The target was a bacterial protein containing DUF559, a domain of unknown function, and the sequence used may be just one domain of it. The site combined strand, helix and loop surfaces. The binder was a nanobody (VHH), numbered sequentially along its chain. All structures and binding effects here are model predictions, and experiments might show something different.

Target sequence: MTDRIFNKNKTKEKRRSLRQKETEAEKITWNRLRGRKFMELKFRRQYSIGEYIVDFYCPELNLVVEIDGLIHFRKENREYDKVRTEFINSLGIKVVRFRNKEVLEDIDTVLAKLKDYISDKR

Starting nanobody: EVQLVESGGGLVQPGGSLRLSCAASGRTSSIFATGWFRQAPGKGRELVASINSGNGATYYPDSVEGRFTISRDNAKRMVYLQMNSLRAEDTAVYYCAAILRESYPLQFGYWGQGTQVTVSS

Computed backbone of the complex, before any changes:
């Protein structure tokens, strides 16, 4: 009984910490994208595409940029991401993903990778 | 502010072909994407093809990949669905639908009246 309650609270605290880091990484990225500061491109944040909300959307490029949180590698999480990506792609919109850790550690490298992707150099 | 009208439905034998047309009028320059959906009796609407107005990217689900082709003629404000190798399970009402760039959320919000496709011996 007590052990189950304690484990529940520990899991809840971990989920709160993960959400905080995800929000921080998104804020760091948005601060670099907003106001056409990145390649003079307009990005919108927390944008709705169908029933999904995406982190950042660039209409000029039909491009979604996602900052993925600490994704648990369970099959249901992977299947959800696949269905979501297929829907977004079905509208002619590309999705590029970076991990929270990459943003938190070195946003400049993330932006360089994004620039390379946009410049049609793979 | 966009009107969509489908045509080209009808009765066809299995293995046959049919071309559906979607005529768009109104503020067609605002169209972000056009899609074809189908709805069989007792089932929900299913996207079977889409085309992005800007980059021309197309999409097909596995159920029709290789048999259906979406295309467009911007000068005529037309989007087409070429359906080949038709099967009985393709029998449905087919709808043309559009997403406008200004819509939020970005989703199919404009629909035609539908055209019946029946695949039967």
């Amino acid at each position: 009984m007590t052990d189950r309650i304690f484990n529940k609270n520990k899991t809840k605290e971990k989920r709160r910490s993960l959400r905080q880091k995800e929000t921080e990484a998104e804020k760091i990225t948005w601060n670099r994208l907003r106001g056409r500061k990145f390649m003079e491109l307009k990005f919108r944040r927390q944008y709705s595409i169908g029933e999904y909300i995406v982190d950042f959307y660039c209409p000029e490029l039909n491009l979604v940029v996602e900052i993925d949180g600490l994704i648990h590698f369970r099959k249901e999480n992977r299947e959800y991401d696949k269905v979501r990506t297929e829907f977004i792609n079905s509208l002619g919109i590309k999705v590029v993903r970076f991990r929270n850790k990459e943003v938190l550690e070195d946003i400049d490298t993330v932006l360089a990778k994004l620039k390379d992707y946009i410049s049609d150099k793979r | 502010e966009v009107q969509l009208v489908e045509s080209g439905g009808g009765l066809v034998q299995p293995g046959g072909s049919l071309r559906l047309s979607c005529a768009a009028s109104g503020r067609t320059s605002s169209i972000f994407a056009t899609g074809w959906f189908r709805q069989a009796p007792g089932k929900g609407r299913e996207l079977v093809a889409s085309i992005n107005s800007g980059n021309g990217a197309t999409y097909y689900p596995d159920s029709v990949e290789g048999r259906f082709t979406i295309s467009r003629d911007n000068a005529k404000r037309m989007v087409y669905l070429q359906m080949n190798s038709l099967r009985a399970e393709d029998t449905a009402v087919y709808y043309c639908a559009a997403i406008l760039r200004e819509s939020y959320p970005l989703q199919f919000g404009y629909w035609g009246q539908g055209t019946q496709v029946t695949v039967s011996s």

On the target, the site took in strand residues Tyr47, Ser48, Ile49, Tyr57 and Asn62, helix residues Glu86, Ser90 and Leu91, and loop residues Gly50, Gly92 and Ile93. The nanobody's CDR2 initially hydrogen-bonded to the target backbone from Ser90 to Gly92, while CDR3 lay along Tyr47 to Gly50 and also reached Leu91. Every mutation was made in the nanobody, and each design was compared with the parent sequence, meaning the best one up to that point.

## Design 1: Tyr59Ser and Pro105Ala

Tyr59Ser in CDR2, combined with Pro105Ala in CDR3, ranked worse than the starting sequence. Serine still met the target's Ser90, but alanine only grazed Ser48, where proline had rested. Despite new contacts elsewhere, the binder lost hydrogen bonds from Asn55 and Tyr104 to the target backbone. Both side chains had shrunk, and their effects could not be separated.

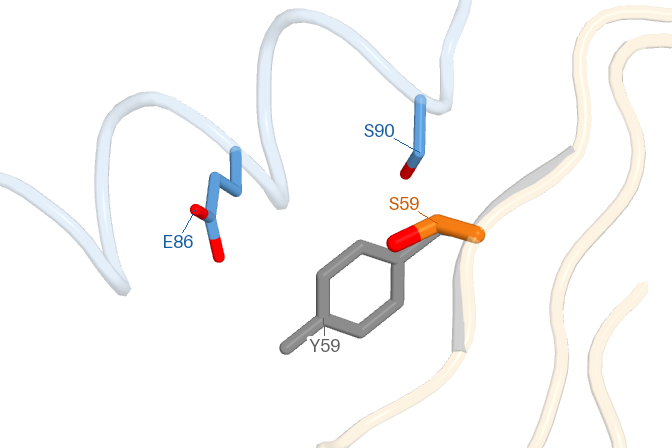
Tyr59Ser near the target's Glu86 and Ser90, with the old binder laid onto the new pose, the old side chain gray, the new one orange and target residues blue. In every panel, a dashed line is a polar contact in that particular model; a bond that most other predictions lack is treated as absent in the text.

## Design 2: Asn52Ser and Pro105Leu

Together, Asn52Ser in CDR2 and Pro105Leu were computed to be unfavorable. Asparagine had hydrogen-bonded to the backbone of the target's Leu91, a bond the shorter serine did not make. Leucine lay against the target's Tyr47 and Ser48, but the pose shifted, and the binder's Ser50 and Asn55 lost their backbone bonds too. Weaker CDR2 anchoring was a plausible cause, though either mutation could have triggered it.

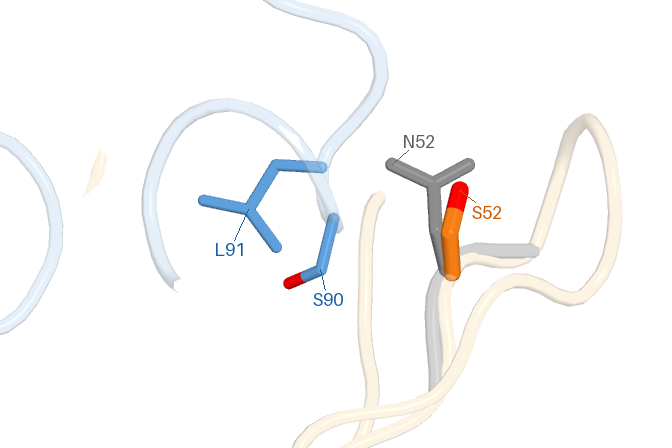
Asn52Ser beside the target's Ser90 and Leu91, with the old binder laid onto the new pose.

## Design 3: Tyr104Glu

Tyr104Glu in CDR3 was predicted to be harmless but no improvement, and the parent sequence stayed. Tyrosine had touched the target's Tyr47 and hydrogen-bonded to Ser48. Glutamate kept the Tyr47 contact and traded the Ser48 bonds for a salt bridge with the target's Arg44. The aromatic ring appeared dispensable.

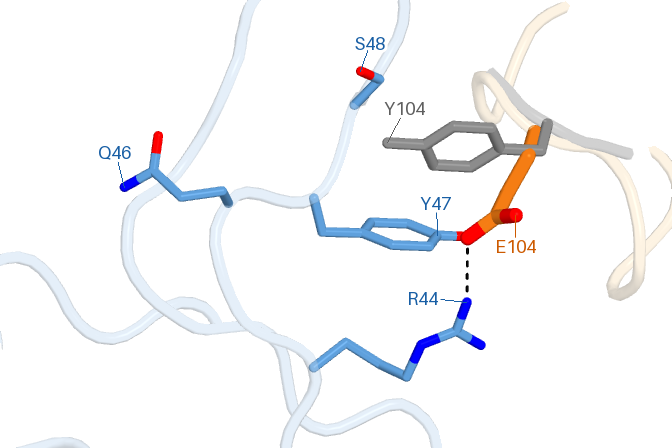
Tyr104Glu with the target's Arg44, Gln46, Tyr47 and Ser48.

## Design 4: Ala33Met and Pro105Gly

Pairing Ala33Met in CDR1 with Pro105Gly gave a design that ranked far worse. Alanine had been at the edge of contact with the target's Leu91, and proline had sat against Ser48. The variant could not be placed reliably, so its contacts explained nothing. Methionine may have been too long, or glycine may have loosened CDR3.

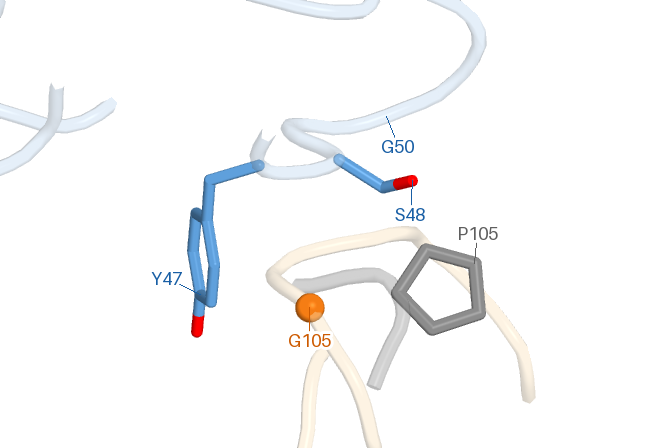
Pro105Gly near the target's Tyr47, Ser48 and Gly50.

## Design 5: Ala33Val

With Ala33Val alone, the binder came out ahead in the prediction, and this became the parent sequence. Valine settled against the target's Leu91, which alanine had hardly reached, probably filling a small hydrophobic gap. Elsewhere, the binder's Tyr59 gained a hydrogen bond to the target's Glu86, while Tyr104 lost its bond to the Ser48 backbone.

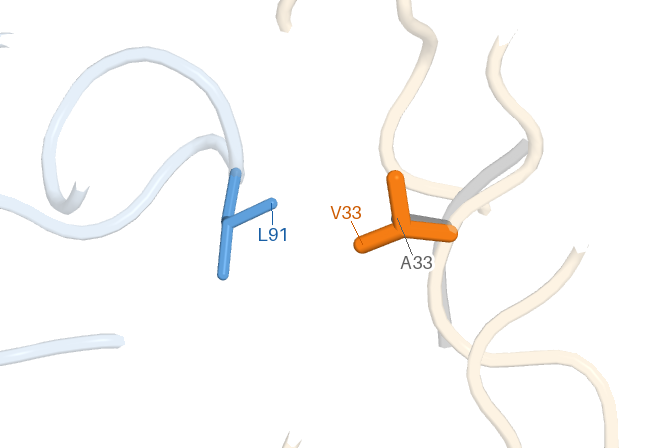
Ala33Val and the target's Leu91.

## Design 6: Ser50Arg and Ser103Lys

Ser50Arg in CDR2 and Ser103Lys in CDR3 were jointly predicted to be very harmful. The binder's Ser50 had hydrogen-bonded to the backbone of the target's Ser90, and the Ser103 backbone had bonded to the target's Tyr47. No dependable pose emerged for the variant. Long, positive side chains may have been hard to accommodate so close to the target, but neither was tested alone.

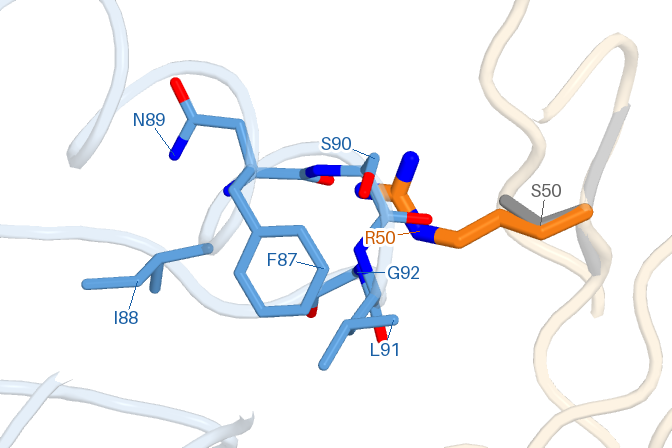
Ser50Arg near the target's Phe87 to Gly92, with the variant laid onto the earlier design's pose.

## Design 7: Val33Ala and Ala57Ile

The reversion Val33Ala, together with Ala57Ile in CDR2, came out behind in the prediction. Isoleucine made fuller contact with the target's Gly92 than alanine had. However, position 33 lost its hold on the target's Leu91, and the binder's Tyr59 let go of Glu86. Given design 5, removing valine was the likely cost, and the isoleucine's own effect remained unclear.

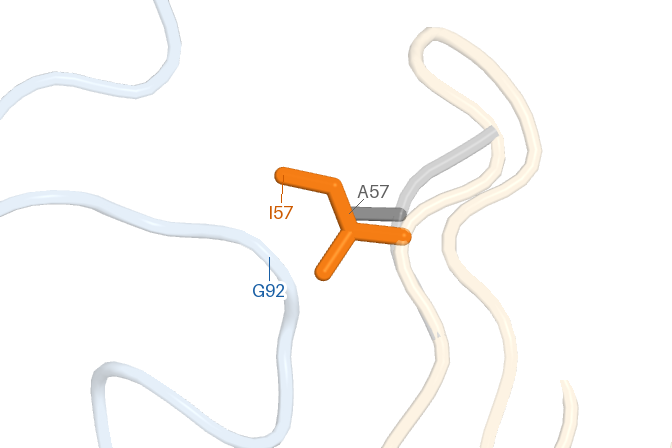
Ala57Ile next to the target's Gly92.

## Design 8: Tyr104Val

Tyr104Val was computed to be favorable and was carried forward. Valine stayed against the target's Tyr47 while giving up tyrosine's contacts with Ser48. Nearby, the binder's Glu102 gained a salt bridge to the target's Arg44 and a backbone hydrogen bond to Tyr47. A compact, branched side chain may have let CDR3 sit better along the strand than either tyrosine or glutamate did.

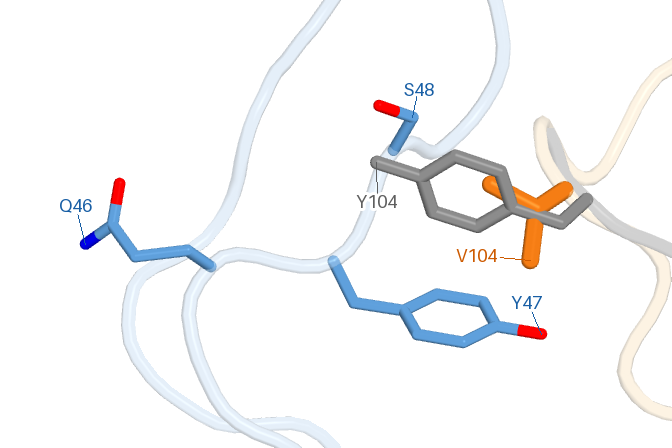
Tyr104Val with the target's Gln46, Tyr47 and Ser48.

## Design 9: Ile99Leu

Ile99Leu in CDR3 ranked worse than the parent sequence. Both residues leaned on the target's Leu91, so the contacts did not explain the difference. Isoleucine branches closer to the backbone, which may have suited the local packing or loop shape better.

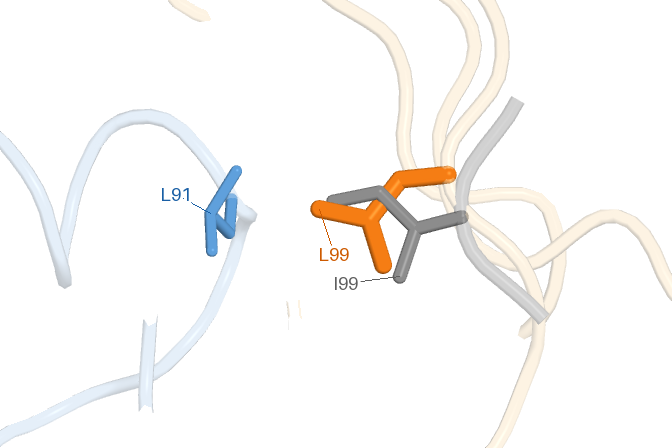
Ile99Leu against the target's Leu91.

## Design 10: Glu102Asp

Shortening a CDR3 side chain through Glu102Asp was computed to be neutral, and glutamate was retained. Aspartate preserved the backbone hydrogen bond to the target's Tyr47 but lost the salt bridge to Arg44 and the contact with Pro59. The salt bridge therefore seemed to add little, as is common for charge pairs that compete with water.

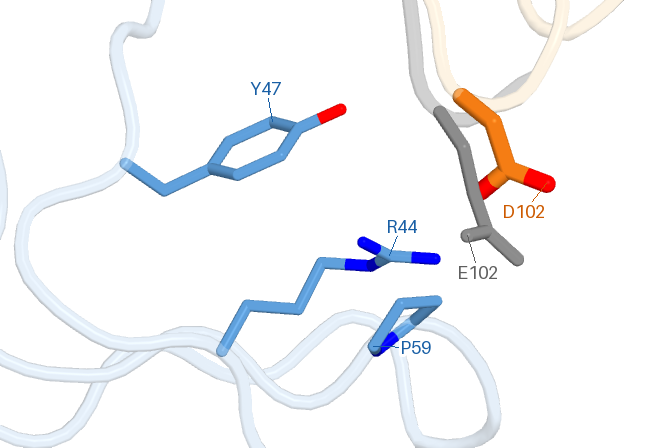
Glu102Asp with the target's Arg44, Tyr47 and Pro59.

## Design 11: Phe32Pro

Phe32Pro in CDR1 was computed to be strongly unfavorable. Phenylalanine had rested on the target's Ile93, whereas proline made no lasting contact. The effect spread to CDR3, where Glu102 lost its bonds to the target's Arg44 and Tyr47, and Leu106 lost touch with Tyr47. Proline restricts the backbone and lacks an amide hydrogen, so it may have distorted CDR1 and disturbed the neighboring loop.

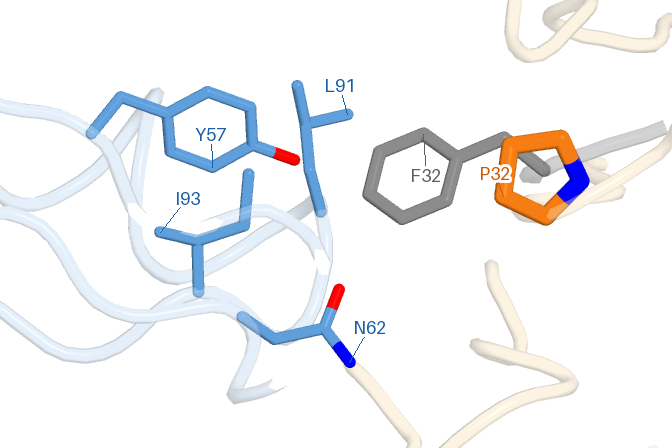
Phe32Pro near the target's Tyr57, Asn62, Leu91 and Ile93.

## Design 12: Phe32Leu and Gly54Ser

The combination of Phe32Leu with Gly54Ser in CDR2 was predicted to be helpful, and both entered the parent sequence. Leucine gave up the contact with the target's Ile93 and only brushed Tyr57 and Asn62. Serine hydrogen-bonded to Asn62, where glycine had made no stable contact. That bond was a plausible source of the gain, but neither mutation was isolated. Losing the ring here suggested that design 11 had suffered from proline itself.

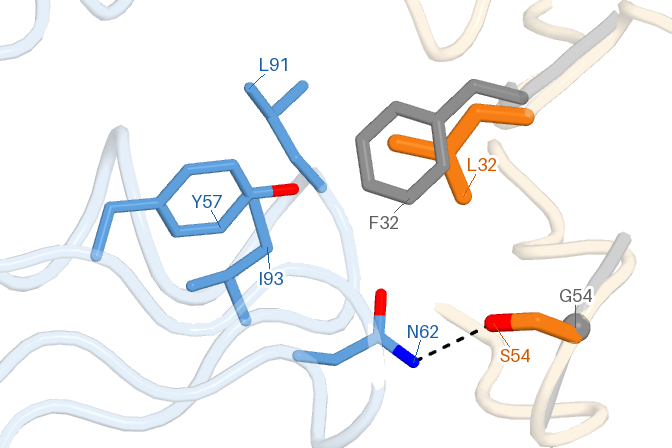
Phe32Leu and Gly54Ser with the target's Tyr57, Asn62, Leu91 and Ile93.

## Design 13: Pro105His

On its own, Pro105His came out far behind in the prediction. Histidine kept proline's contact with the target's Ser48 and even added a hydrogen bond, but the binder's Val104 came away from Tyr47. Proline probably held this stretch of CDR3 in shape. That would also fit the paired designs carrying alanine, leucine or glycine here, all of which had ranked worse.

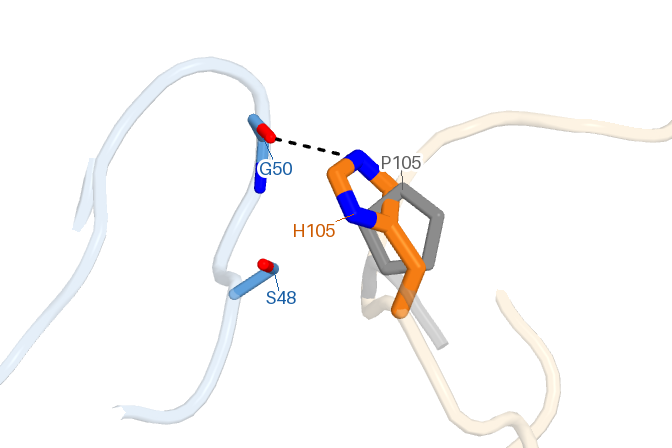
Pro105His beside the target's Ser48 and Gly50.

## Design 14: Tyr59Thr

The single mutation Tyr59Thr ranked far worse. Tyrosine had lain against the target's Ser90, while threonine touched Glu86 and Phe87 instead. A broad ring may cover this helix face better than a small hydroxyl-bearing side chain, consistent with the serine in design 1, although the contacts did not account for the size of the drop.

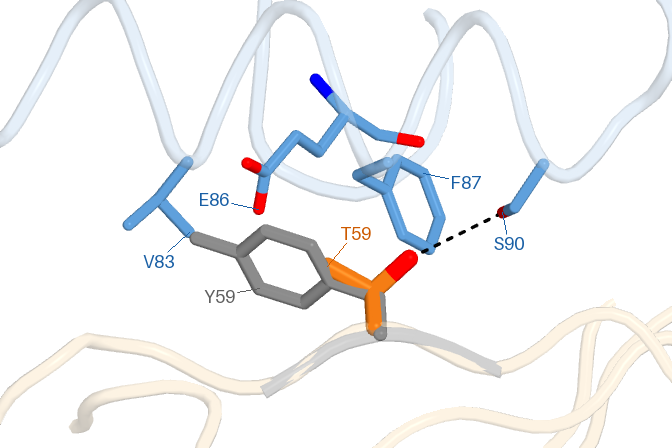
Tyr59Thr near the target's Val83, Glu86, Phe87 and Ser90, with the old binder laid onto the new pose.

## Design 15: Leu106Ile

Leu106Ile in CDR3 was predicted to be harmful. Like leucine, isoleucine nestled against the target's Tyr47, Ile49 and Tyr57 and formed backbone-to-backbone hydrogen bonds with Ser48 and Gly50. The unchanged contacts offered no explanation, though leucine's shape may have matched this hydrophobic patch more closely.

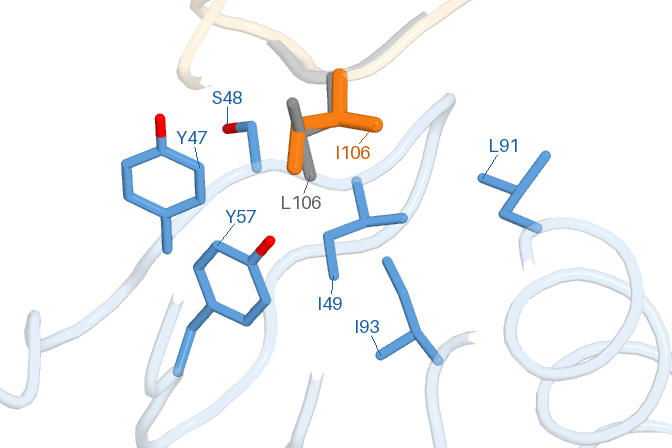
Leu106Ile among the target's Tyr47, Ser48, Ile49, Tyr57, Leu91 and Ile93.

## Design 16: Ser103Tyr and Gln107Asn

Ser103Tyr and Gln107Asn, both in CDR3, came out behind in the prediction. Tyrosine kept serine's backbone hydrogen bond to the target's Tyr47, but its ring found no additional partner. Asparagine sat more firmly against the target's Gly50 than glutamine had. These contacts revealed neither the cause nor the mutation responsible.

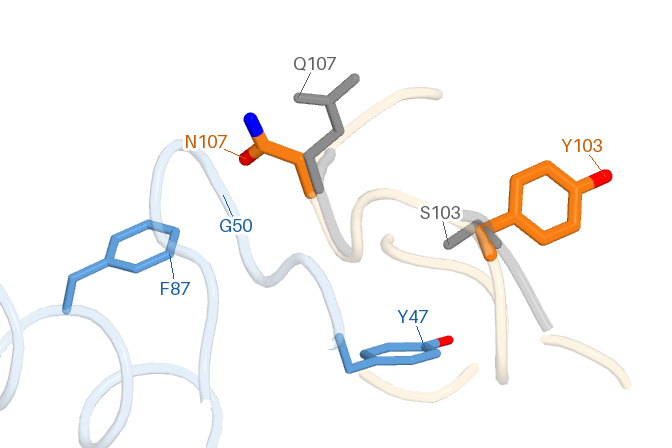
Ser103Tyr and Gln107Asn with the target's Tyr47, Gly50 and Phe87.

## Design 17: Asn55Gly

For Asn55Gly in CDR2, the computed effect was strongly unfavorable. Asparagine had hydrogen-bonded to the backbone of the target's Gly92. Glycine made no persistent contact, and the nanobody adopted a different pose. The asparagine probably helped fix the binder's orientation, and glycine's flexibility may have added to the loss.

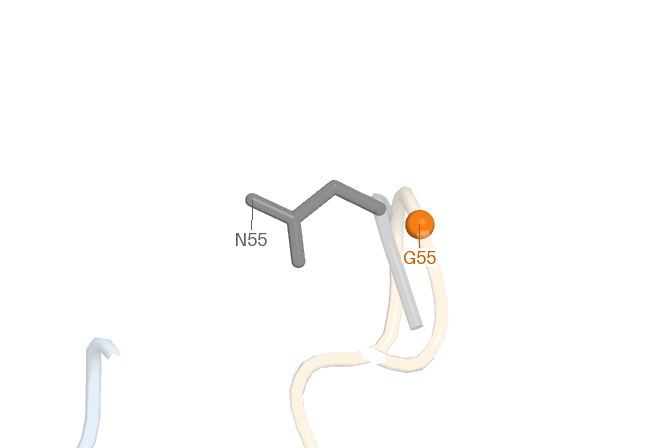
Close-up of Asn55Gly, with the old binder laid onto the new pose.

## Design 18: Ser54Asp

Ser54Asp ranked about level with the parent sequence, so serine stayed. Both side chains hydrogen-bonded to the target's Asn62. An asparagine amide can donate a hydrogen bond to either a hydroxyl or a carboxylate, which may be why the added charge made little difference.

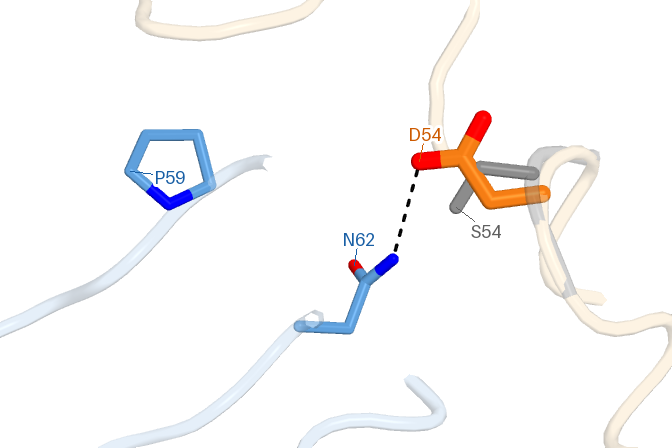
Ser54Asp with the target's Pro59 and Asn62.

## The resulting nanobody

The best overall was design 12, which carried Phe32Leu, Ala33Val, Gly54Ser and Tyr104Val. It ranked far better than the starting nanobody, and its interface was predicted with confidence.

Final sequence: EVQLVESGGGLVQPGGSLRLSCAASGRTSSILVTGWFRQAPGKGRELVASINSSNGATYYPDSVEGRFTISRDNAKRMVYLQMNSLRAEDTAVYYCAAILRESVPLQFGYWGQGTQVTVSS

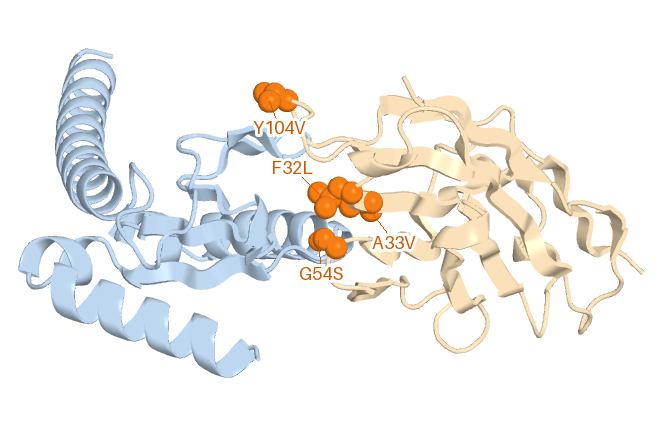
The whole final complex, with the target pale blue, the binder pale orange and the side chains that differ from the start as orange spheres.

## What the target wants from a binder

The predictions favored hydrophobic side chains of the right shape around the target's Leu91: valine at binder position 33 and isoleucine at 99, alongside Phe108, which was never varied. Along the target's strand from Tyr47, they favored a compact valine at 104, proline at 105 and leucine at 106, whose backbone paired with the target's Ser48 and Gly50.

In CDR2, the favored arrangement had short polar side chains, Ser50, Asn52 and Asn55, bonding to the target backbone from Ser90 to Gly92. Only Asn55 was tested in isolation. The binder's Tyr59 covered the target's Ser90, and either serine or aspartate at 54 could reach the target's Asn62. Salt bridges to the target's Arg44 brought no clear predicted benefit.

The predictions argued against replacing the binder's Pro105, shrinking Tyr59, removing the Asn55 side chain, placing proline at 32, or exchanging leucine and isoleucine at 99 or 106. Long side chains at 33, 50 and 103 also appeared in lower-ranking designs, though always alongside another mutation.